The target was a Roadblock/LAMTOR2 domain-containing protein from Nitrososphaeria.

Target sequence: MVKEGLNYKEIYEFILGIDKKIRFVGIINDLGRLVYGGMRPGIMSLESETESIKMYMEFALISKLHTDFDPKLGEVLYSMTVRKKVKMLSFPITDHIIRLSLEKDADHEKIIKNVLSFLKPLDPDRYDDI

Starting minibinder sequence: KKKKKKKKDDDEDDEEDKLLVILIMLLLILLLDAKDPEEKKFIMIEIIILVKRIKNKKKRKEVVEEGEYIWELVGGDPEFIEYFKEHVQ

Modelled complex:
């Protein structure tokens, strides 16, 4: 079976366009490497490049460990970390992770709803119930 | 009959590879924090040992490339990367 790859540009552009308060959209492979995306033009990152790389790898590792509970709890649909300065969202999709950084006052419920609707046709095995 | 045995072996190889990749990712995170050049080399040597156990050739190549990337990022000794490349083949 020939596996069709994700259209990284389409994903990035659609998600970044959902809301102006999305600061960052990145597509991260299963080893934690950012393969596409970045900060919205004109927005400065709060962390250094090296700090970002460590954060992506730590998250990719945690995500691999969390799959141990999929038989009992089901697959992860998304995760959210709320910090004092930013909100972060992560959406697993196939063997990648889509990661967002949001302004602390962003409407994350709206953003999550729109991202999930977008992901459903791309990974229906995971998102068929949305 | 051979399909059944091959499928079971593939599943066990995938789980072993998953564990090896997890261990290597932990080592790469430690490498990002390492300050001592000898500690960095020690971590990379441990990565070599684990990489050689990965059965899936595509996954091994991806992990090796990630190791080389992080080594450059942390300012690792360029002469040591040739040793790494030779030993992960």
């Amino acid at each position: 079976m020939v596996k069709e790859g994700l259209n990284y540009k389409e994903i990035y552009e659609f998600i970044l366009g959902i809301d102006k308060k999305i600061r960052f959209v990145g597509i991260i492979n299963d080893l934690g490497r950012l393969v596409y995306g970045g900060m919205r033009p004109g927005i400065m990152s709060l962390e250094s490049e090296t700090e970002s790389i460590k954060m992506y790898m730590e998250f990719a590792l945690i995500s691999k460990l969390h799959t141990d509970f999929d038989p009992k709890l089901g697959e992860v649909l998304y995760s959210m970390t709320v910090r004092k300065k930013v909100k972060m969202l992560s959406f697993p999709i196939t063997d990648h992770i889509i990661r967002l950084s949001l302004e602390k006052d962003a409407d994350h419920e709206k953003i999550i709803k729109n991202v999930l609707s977008f992901l459903k046709p791309l990974d229906p095995d995971r998102y068929d119930d949305i | 009959k051979k399909k059944k045995k091959k499928k079971k072996d593939d599943d066990e190889d995938d789980e072993e590879d998953k564990l090896l990749v997890i261990l290597i990712m932990l080592l790469l995170i430690l490498l990002l924090d390492a300050k001592d050049p000898e500690e960095k080399k020690f971590i990379m040597i441990e990565i070599i040992i684990l990489v050689k156990r990965i059965k899936n050739k595509k996954k091994r190549k991806e992990v090796v490339e990630e190791g080389e990337y992080i080594w450059e990022l942390v300012g690792g000794d360029p002469e040591f990367i040739e040793y790494f490349k030779e030993h992960v083949q």

All structures and outcomes described here were computed predictions, and none was measured in a laboratory.

The first trial mutated Glu65 to Arg in the binder's third helix, and the predicted effect was neutral. Both side chains only grazed the target's Arg33, which probably explained the tolerance of a reversed charge. Binder Glu15 also came near the like-charged target Asp68. The starting design remained the incumbent, the best design so far.

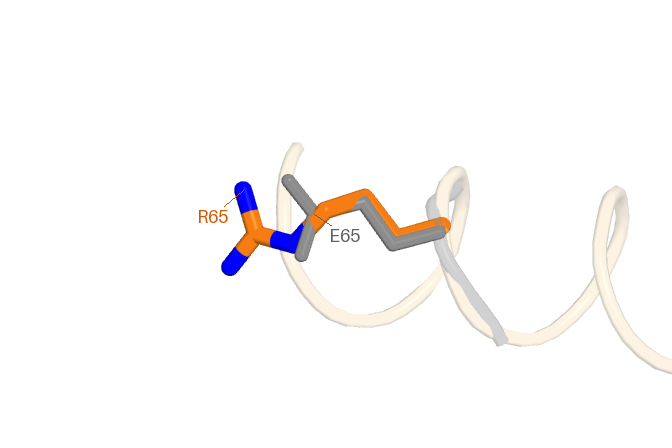
Glu65 to Arg, with the old side chain in gray and the new in orange; target residues, blue in these close-ups, are too distant to appear here. Each close-up shows one of several predicted models, with close polar atoms joined by dashes; the discussion ignores those that don't recur across predictions.

Met25 to Phe, in the first helix, ranked lower and was discarded. The methionine had nestled among the target's Leu31, Ala60, Leu61 and Lys64, whereas the variant could not be placed reliably on the target. A flexible, unbranched side chain may have fitted this largely hydrophobic site in a way that a rigid ring could not.

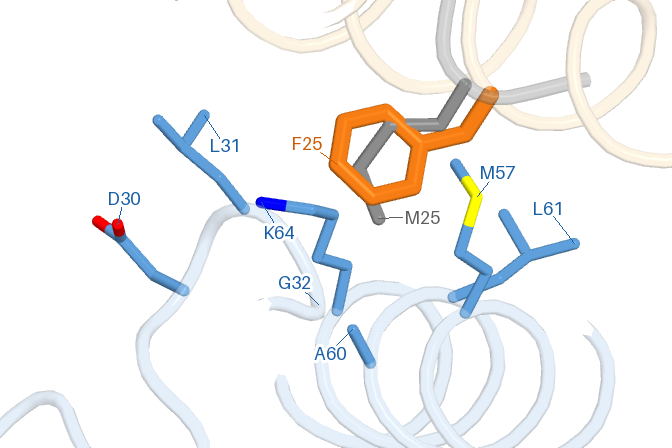
Met25 to Phe among target Leu31, Ala60, Leu61 and Lys64.

Glu66 to Asn left the ranking essentially unchanged and was not kept. In the third helix, the glutamate had lain against target Arg33 and formed a salt bridge with it. The asparagine instead touched the target's loop residue Leu31 and hydrogen-bonded to its backbone, while binder Ile29 gained contact with target Lys54. The gains and losses apparently balanced.

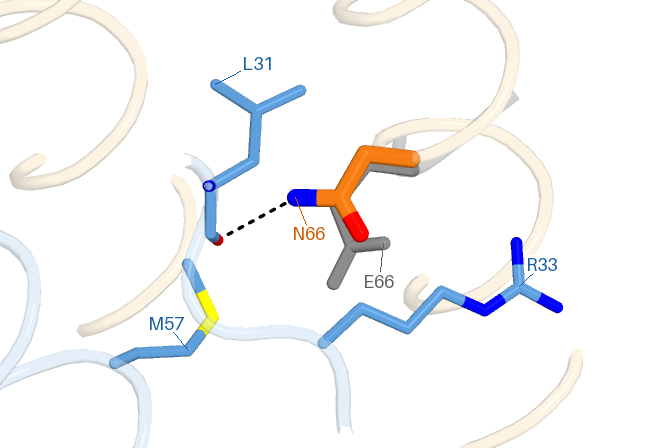
Glu66 to Asn beside target Leu31, Arg33 and Met57.

Ile70 to Arg was computed to be strongly unfavorable and was rejected. This third-helix isoleucine had only brushed target Ile53 and Met57, yet its replacement left the binding arrangement uncertain. A long, charged side chain was probably hard to accommodate beside these nonpolar residues, although disruption of the binder's own packing was also possible.

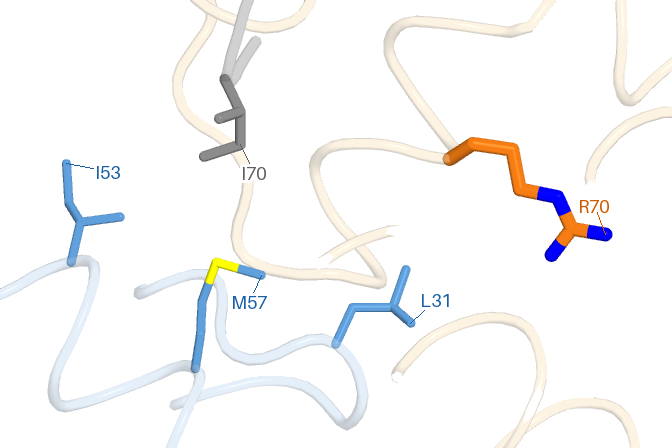
Ile70 to Arg, with the variant superimposed on the earlier design's pose, near target Leu31, Ile53 and Met57.

With Leu19 to Lys, the predicted effect was positive, and the variant became the incumbent. Neither residue at this first-helix position touched the target consistently. The only new contact brought binder Glu15 near target Asp68, a pairing of like charges, so the contacts did not explain the gain.

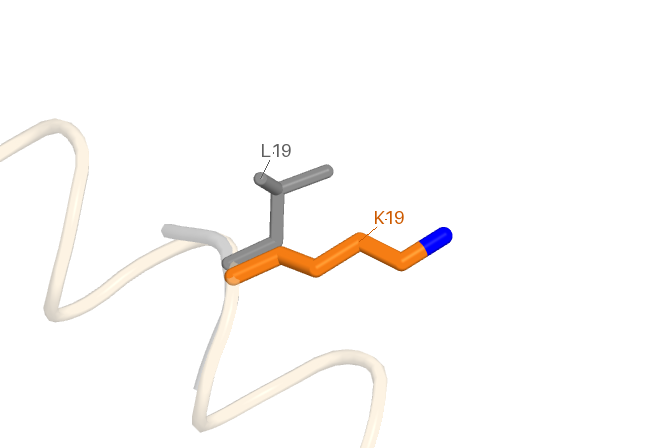
Leu19 to Lys, with no target residue near enough to be shown.

The next trial combined Leu28 to Asp, Ile29 to Met and Asp33 to Lys in the first helix; it ranked far lower and was dropped. Leu28 had rested on target Met57, Ile29 on Lys54, Met57 and Glu58, and Asp33 had formed a salt bridge with Lys54. The variant had no dependable placement. A charge beside Met57 and a lysine facing Lys54 were both plausible causes, but their effects could not be separated from each other or from the mutation at 29.

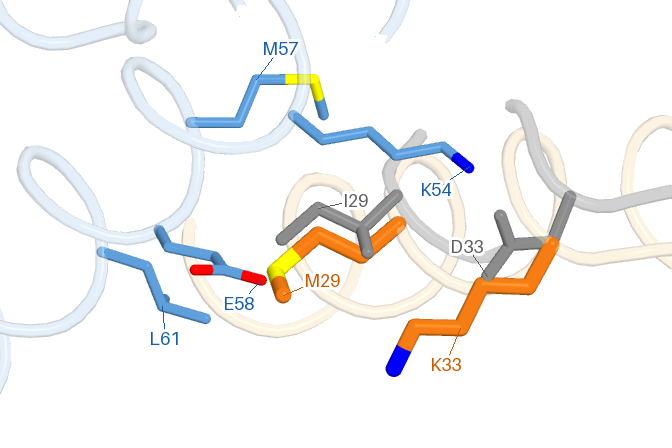
Ile29 to Met and Asp33 to Lys opposite target Lys54, Met57, Glu58 and Leu61.

Glu65 to Lys made no appreciable difference to the ranking, and the incumbent stood. Like the glutamate and the arginine before it, the lysine made only glancing contact with target Arg33, consistent with a position at the rim of the interface.

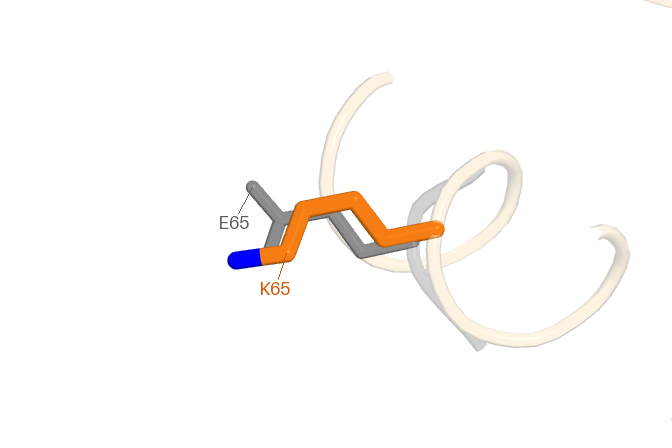
Glu65 to Lys, with no target residue within drawing range.

Together, Ile29 to Tyr, Tyr69 to Met and Leu73 to Phe were computed to be neutral and were not retained. Tyr29 kept contact with target Lys54 and Met57 but not Glu58. In the third helix, Met69 lay against Arg33 as the tyrosine had, and Phe73 extended beyond Ile53 to the target's Glu49 and Thr50. Meanwhile, binder Val21 and Ile22 lost contact with target Lys64 and Leu65, respectively, which may have offset the wider coverage.

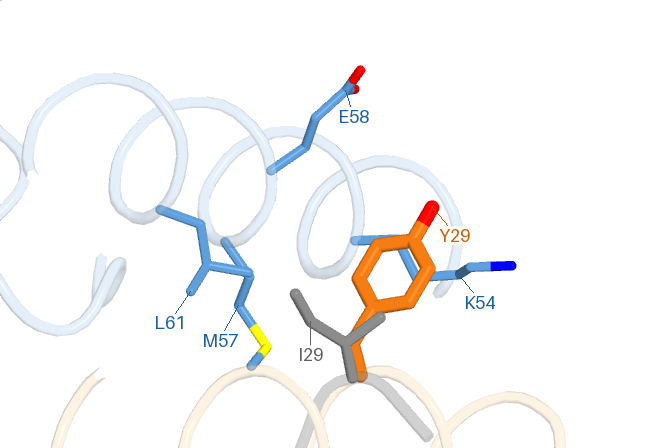
Ile29 to Tyr beside target Lys54, Met57, Glu58 and Leu61.

Glu66 to Gln ranked higher and was carried forward in the new incumbent. The glutamine gave up the salt bridge with target Arg33, stayed against Leu31 and hydrogen-bonded to its backbone, which an amide can do as a donor and a carboxylate cannot. The like-charge approach of binder Glu15 to target Asp68 also disappeared. Because asparagine had made the same kind of bond without a gain, albeit in the starting design, the longer glutamine may have reached the loop with better geometry.

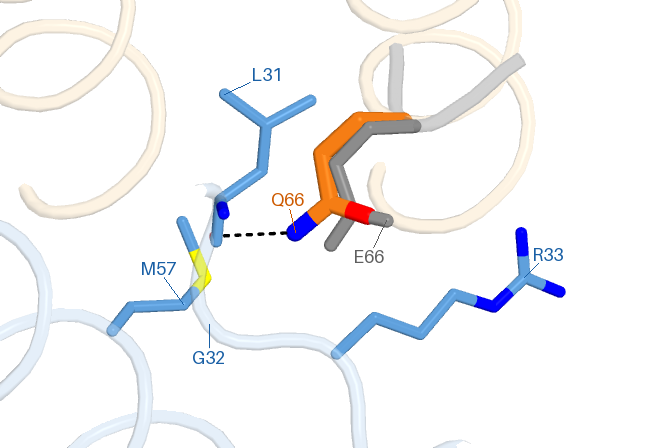
Glu66 to Gln near target Leu31, Gly32, Arg33 and Met57.

For Glu12 to Lys, Leu26 to Lys and Glu62 to Asp in combination, the predicted effect was positive, and all three entered the incumbent. Position 12 had no persistent target contact before or after. Lys26 lay against target Leu61 as the leucine had, presumably through its aliphatic stem. Glu62 had sat near the like-charged target Asp30, whereas the shorter Asp62 merely brushed Leu31. Elsewhere, binder Leu32 gained contact with target Met57 and binder Ile22 lost contact with Leu61. Relief of repulsion was a reasonable explanation, but no mutation was tested alone.

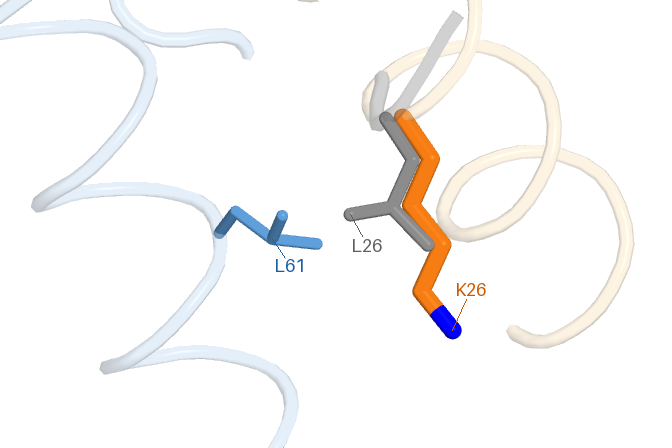
Leu26 to Lys against target Leu61.

Leu32 to Phe ranked level with the incumbent and was set aside. The first-helix leucine had contacted target Lys54 and Met57, and the ring additionally reached Thr50 and Ile53. There was evidently room for an aromatic group, but covering more surface brought no predicted benefit.

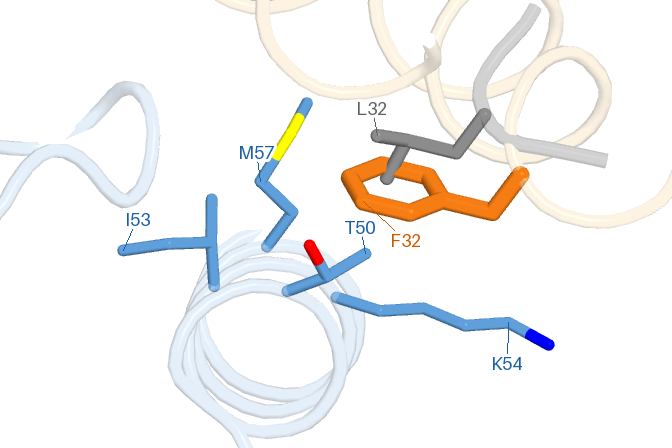
Leu32 to Phe against target Thr50, Ile53, Lys54 and Met57.

Combining Leu32 to Phe with Glu46 to Gln and Gln66 to Glu was computed to be unfavorable, so the incumbent was kept. Phe32 made the same broader contacts, and position 46, in the second helix, stayed clear of the target. Glu66 recovered the salt bridge with target Arg33 but lost the hydrogen bond to the Leu31 backbone. Since Phe32 alone had been neutral and this reversion undid an earlier gain, position 66 was the likeliest cause, although Gln46 could not be excluded.

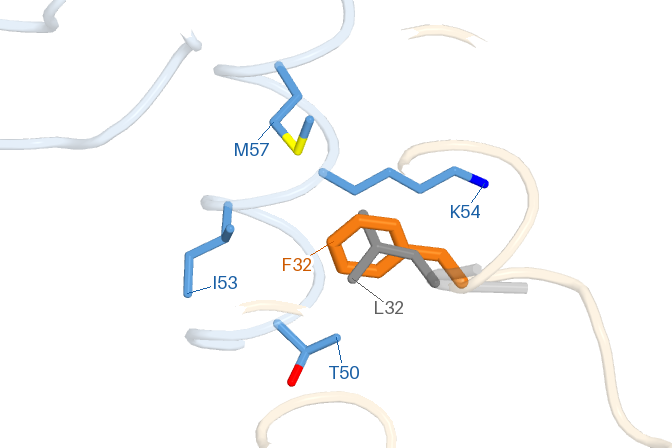
Leu32 to Phe, from the combined variant, beside target Thr50, Ile53, Lys54 and Met57.

Val21 to Thr had a negligible predicted effect and was not adopted. The first-helix valine had leaned on target Lys64, while the similarly shaped but more polar threonine only skimmed Lys64 and Leu31. The valine's contact therefore seemed to contribute little.

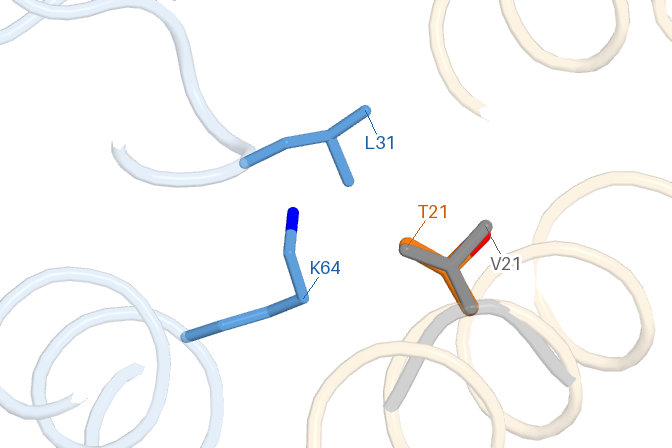
Val21 to Thr near target Leu31 and Lys64.

After Tyr69 to Phe, the design ranked neither higher nor lower, and the tyrosine was retained. Both rings lay against target Arg33 and Ile53, suggesting that the hydroxyl group was dispensable.

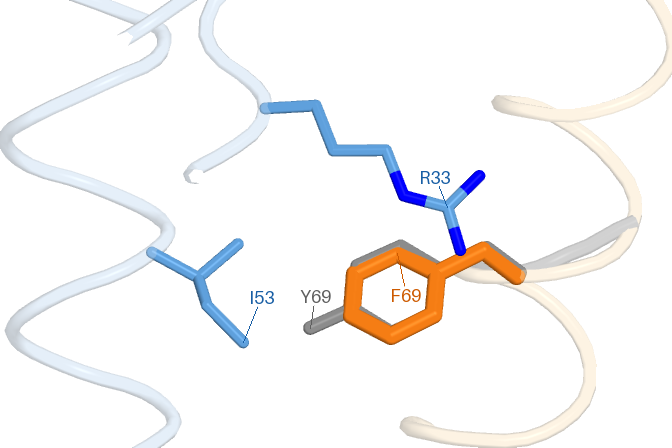
Tyr69 to Phe beside target Arg33 and Ile53.

Glu65 to Asp was computed to be neutral, leaving the incumbent in place. The aspartate, like the glutamate, made only marginal contact with target Arg33. Neither the sign of the charge nor the length of the side chain had mattered among the residues tried here.

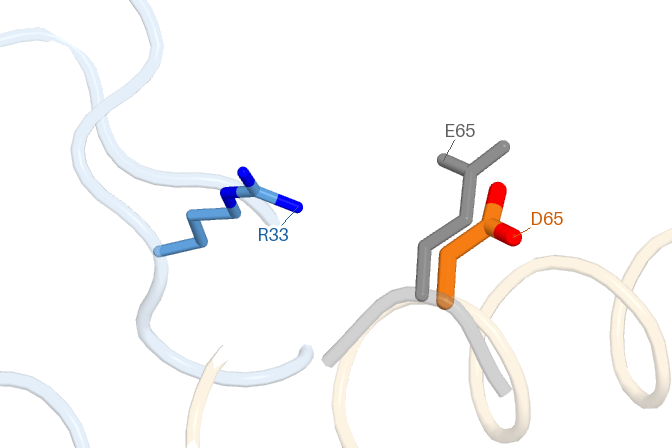
Glu65 to Asp near target Arg33.

The predicted effect of Met25 to Ser, Leu28 to Lys and Ile70 to Leu was strongly negative, and the set was rejected. Ser25 kept only a faint contact with target Leu61 in the site methionine had filled, and Lys28 scarcely reached Met57, on which the leucine had rested. Leu70 preserved the isoleucine's contact with Met57. Although binder Ile22 regained target Leu61, binder Lys18 lost its salt bridge to Asp68, Ile29 lost Leu61, and Tyr69 lost Arg33. Reduced hydrophobic packing at 25 and 28 was the probable cause, though no single mutation was isolated.

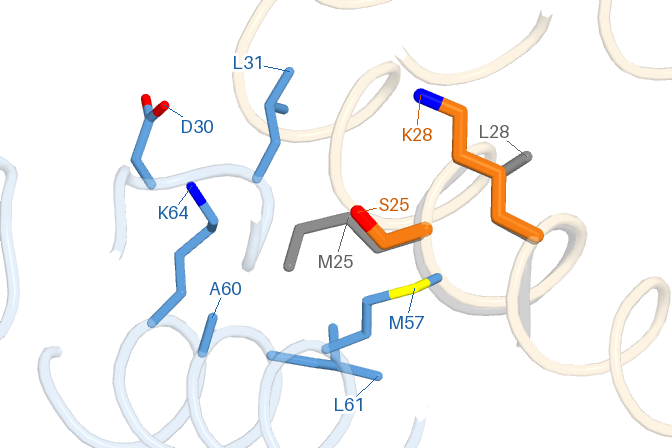
Met25 to Ser and Leu28 to Lys facing target Leu31, Met57, Ala60, Leu61 and Lys64.

Lys18 to His ranked about equal to the incumbent and was not kept. The first-helix lysine had lain along target Lys64, hydrogen-bonded to Thr67 and formed a salt bridge with Asp68. Histidine kept the Lys64 contact and hydrogen-bonded to Asp68, apparently an adequate substitute, even though binder Leu28 lost target Met57 and binder Tyr69 lost Ile53.

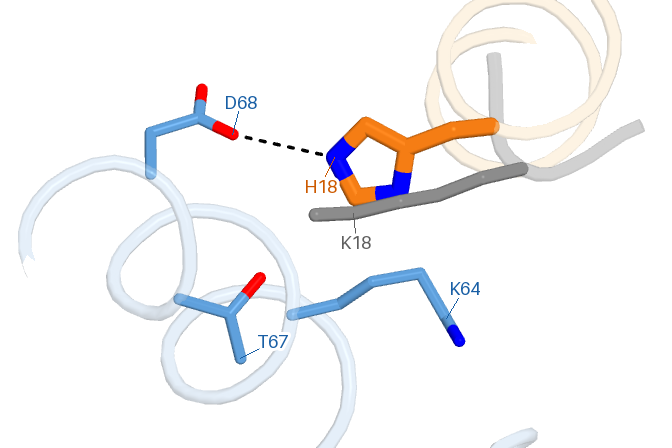
Lys18 to His near target Lys64, Thr67 and Asp68.

Lys4 to Ala was computed to make little difference, and the lysine stayed. Neither residue at this position near the binder's N-terminus engaged the target consistently.

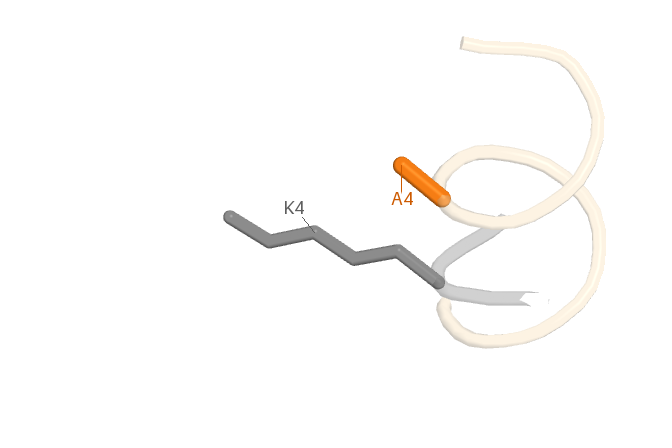
Lys4 to Ala, with no target residue close enough to appear.

For Lys59 to Glu, the predicted effect was neutral, and the incumbent was unchanged. This third-helix lysine had formed a salt bridge with target Asp30 in the starting design, but that contact no longer persisted in the incumbent. The glutamate made no lasting contact either, which probably explained why reversing the charge cost nothing.

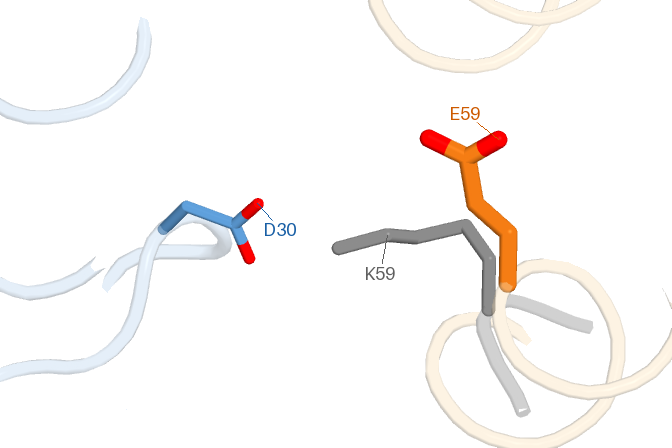
Lys59 to Glu with target Asp30.

The best design overall carried Glu12 to Lys, Leu19 to Lys, Leu26 to Lys, Glu62 to Asp and Glu66 to Gln. It ranked far higher than the starting design, and its interface was predicted with confidence.

Final sequence: KKKKKKKKDDDKDDEEDKKLVILIMKLLILLLDAKDPEEKKFIMIEIIILVKRIKNKKKRKDVVEQGEYIWELVGGDPEFIEYFKEHVQ

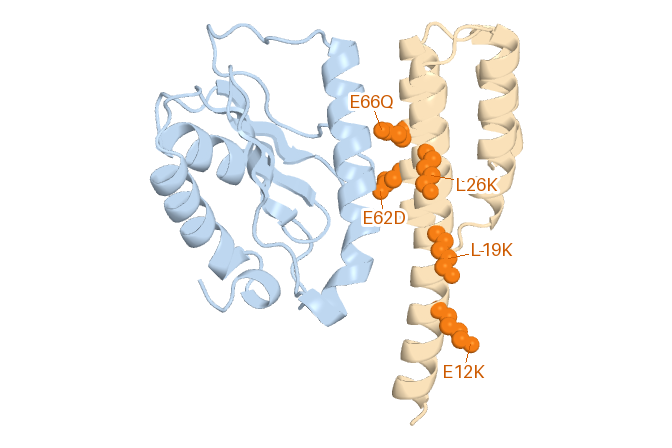
The final complex, with the target in pale blue, the binder in pale orange and the side chains that differ from the start as orange spheres.

Taken together, the predictions favored a binder whose first and third helices laid nonpolar side chains over the target's Leu31, Ile53, Met57, Ala60 and Leu61. At the center, they favored a flexible methionine at binder position 25 and aliphatic residues at 28 and 70 against target Met57, supported by Ile22, Ile29, Val63 and Leu73. Binder position 32 accepted leucine or phenylalanine, and 69 either tyrosine or phenylalanine, without predicted gain from the swaps.

Around this core, the predictions favored glutamine at binder position 66, bonded to the target's Leu31 backbone, over a glutamate paired with Arg33. The best design also kept Asp33 opposite target Lys54 and a hydrogen-bond donor at 18, where lysine or histidine could reach target Asp68. Lysine at 19 was favored for reasons the contacts did not reveal, and Lys12, Lys26 and Asp62 only as a group, while positions 4, 21, 59 and 65 tolerated the mutations tried. The predictions argued against phenylalanine at 25 and arginine at 70 and, less certainly because these came in combinations, against serine at 25, a charge at 28 and lysine at 33.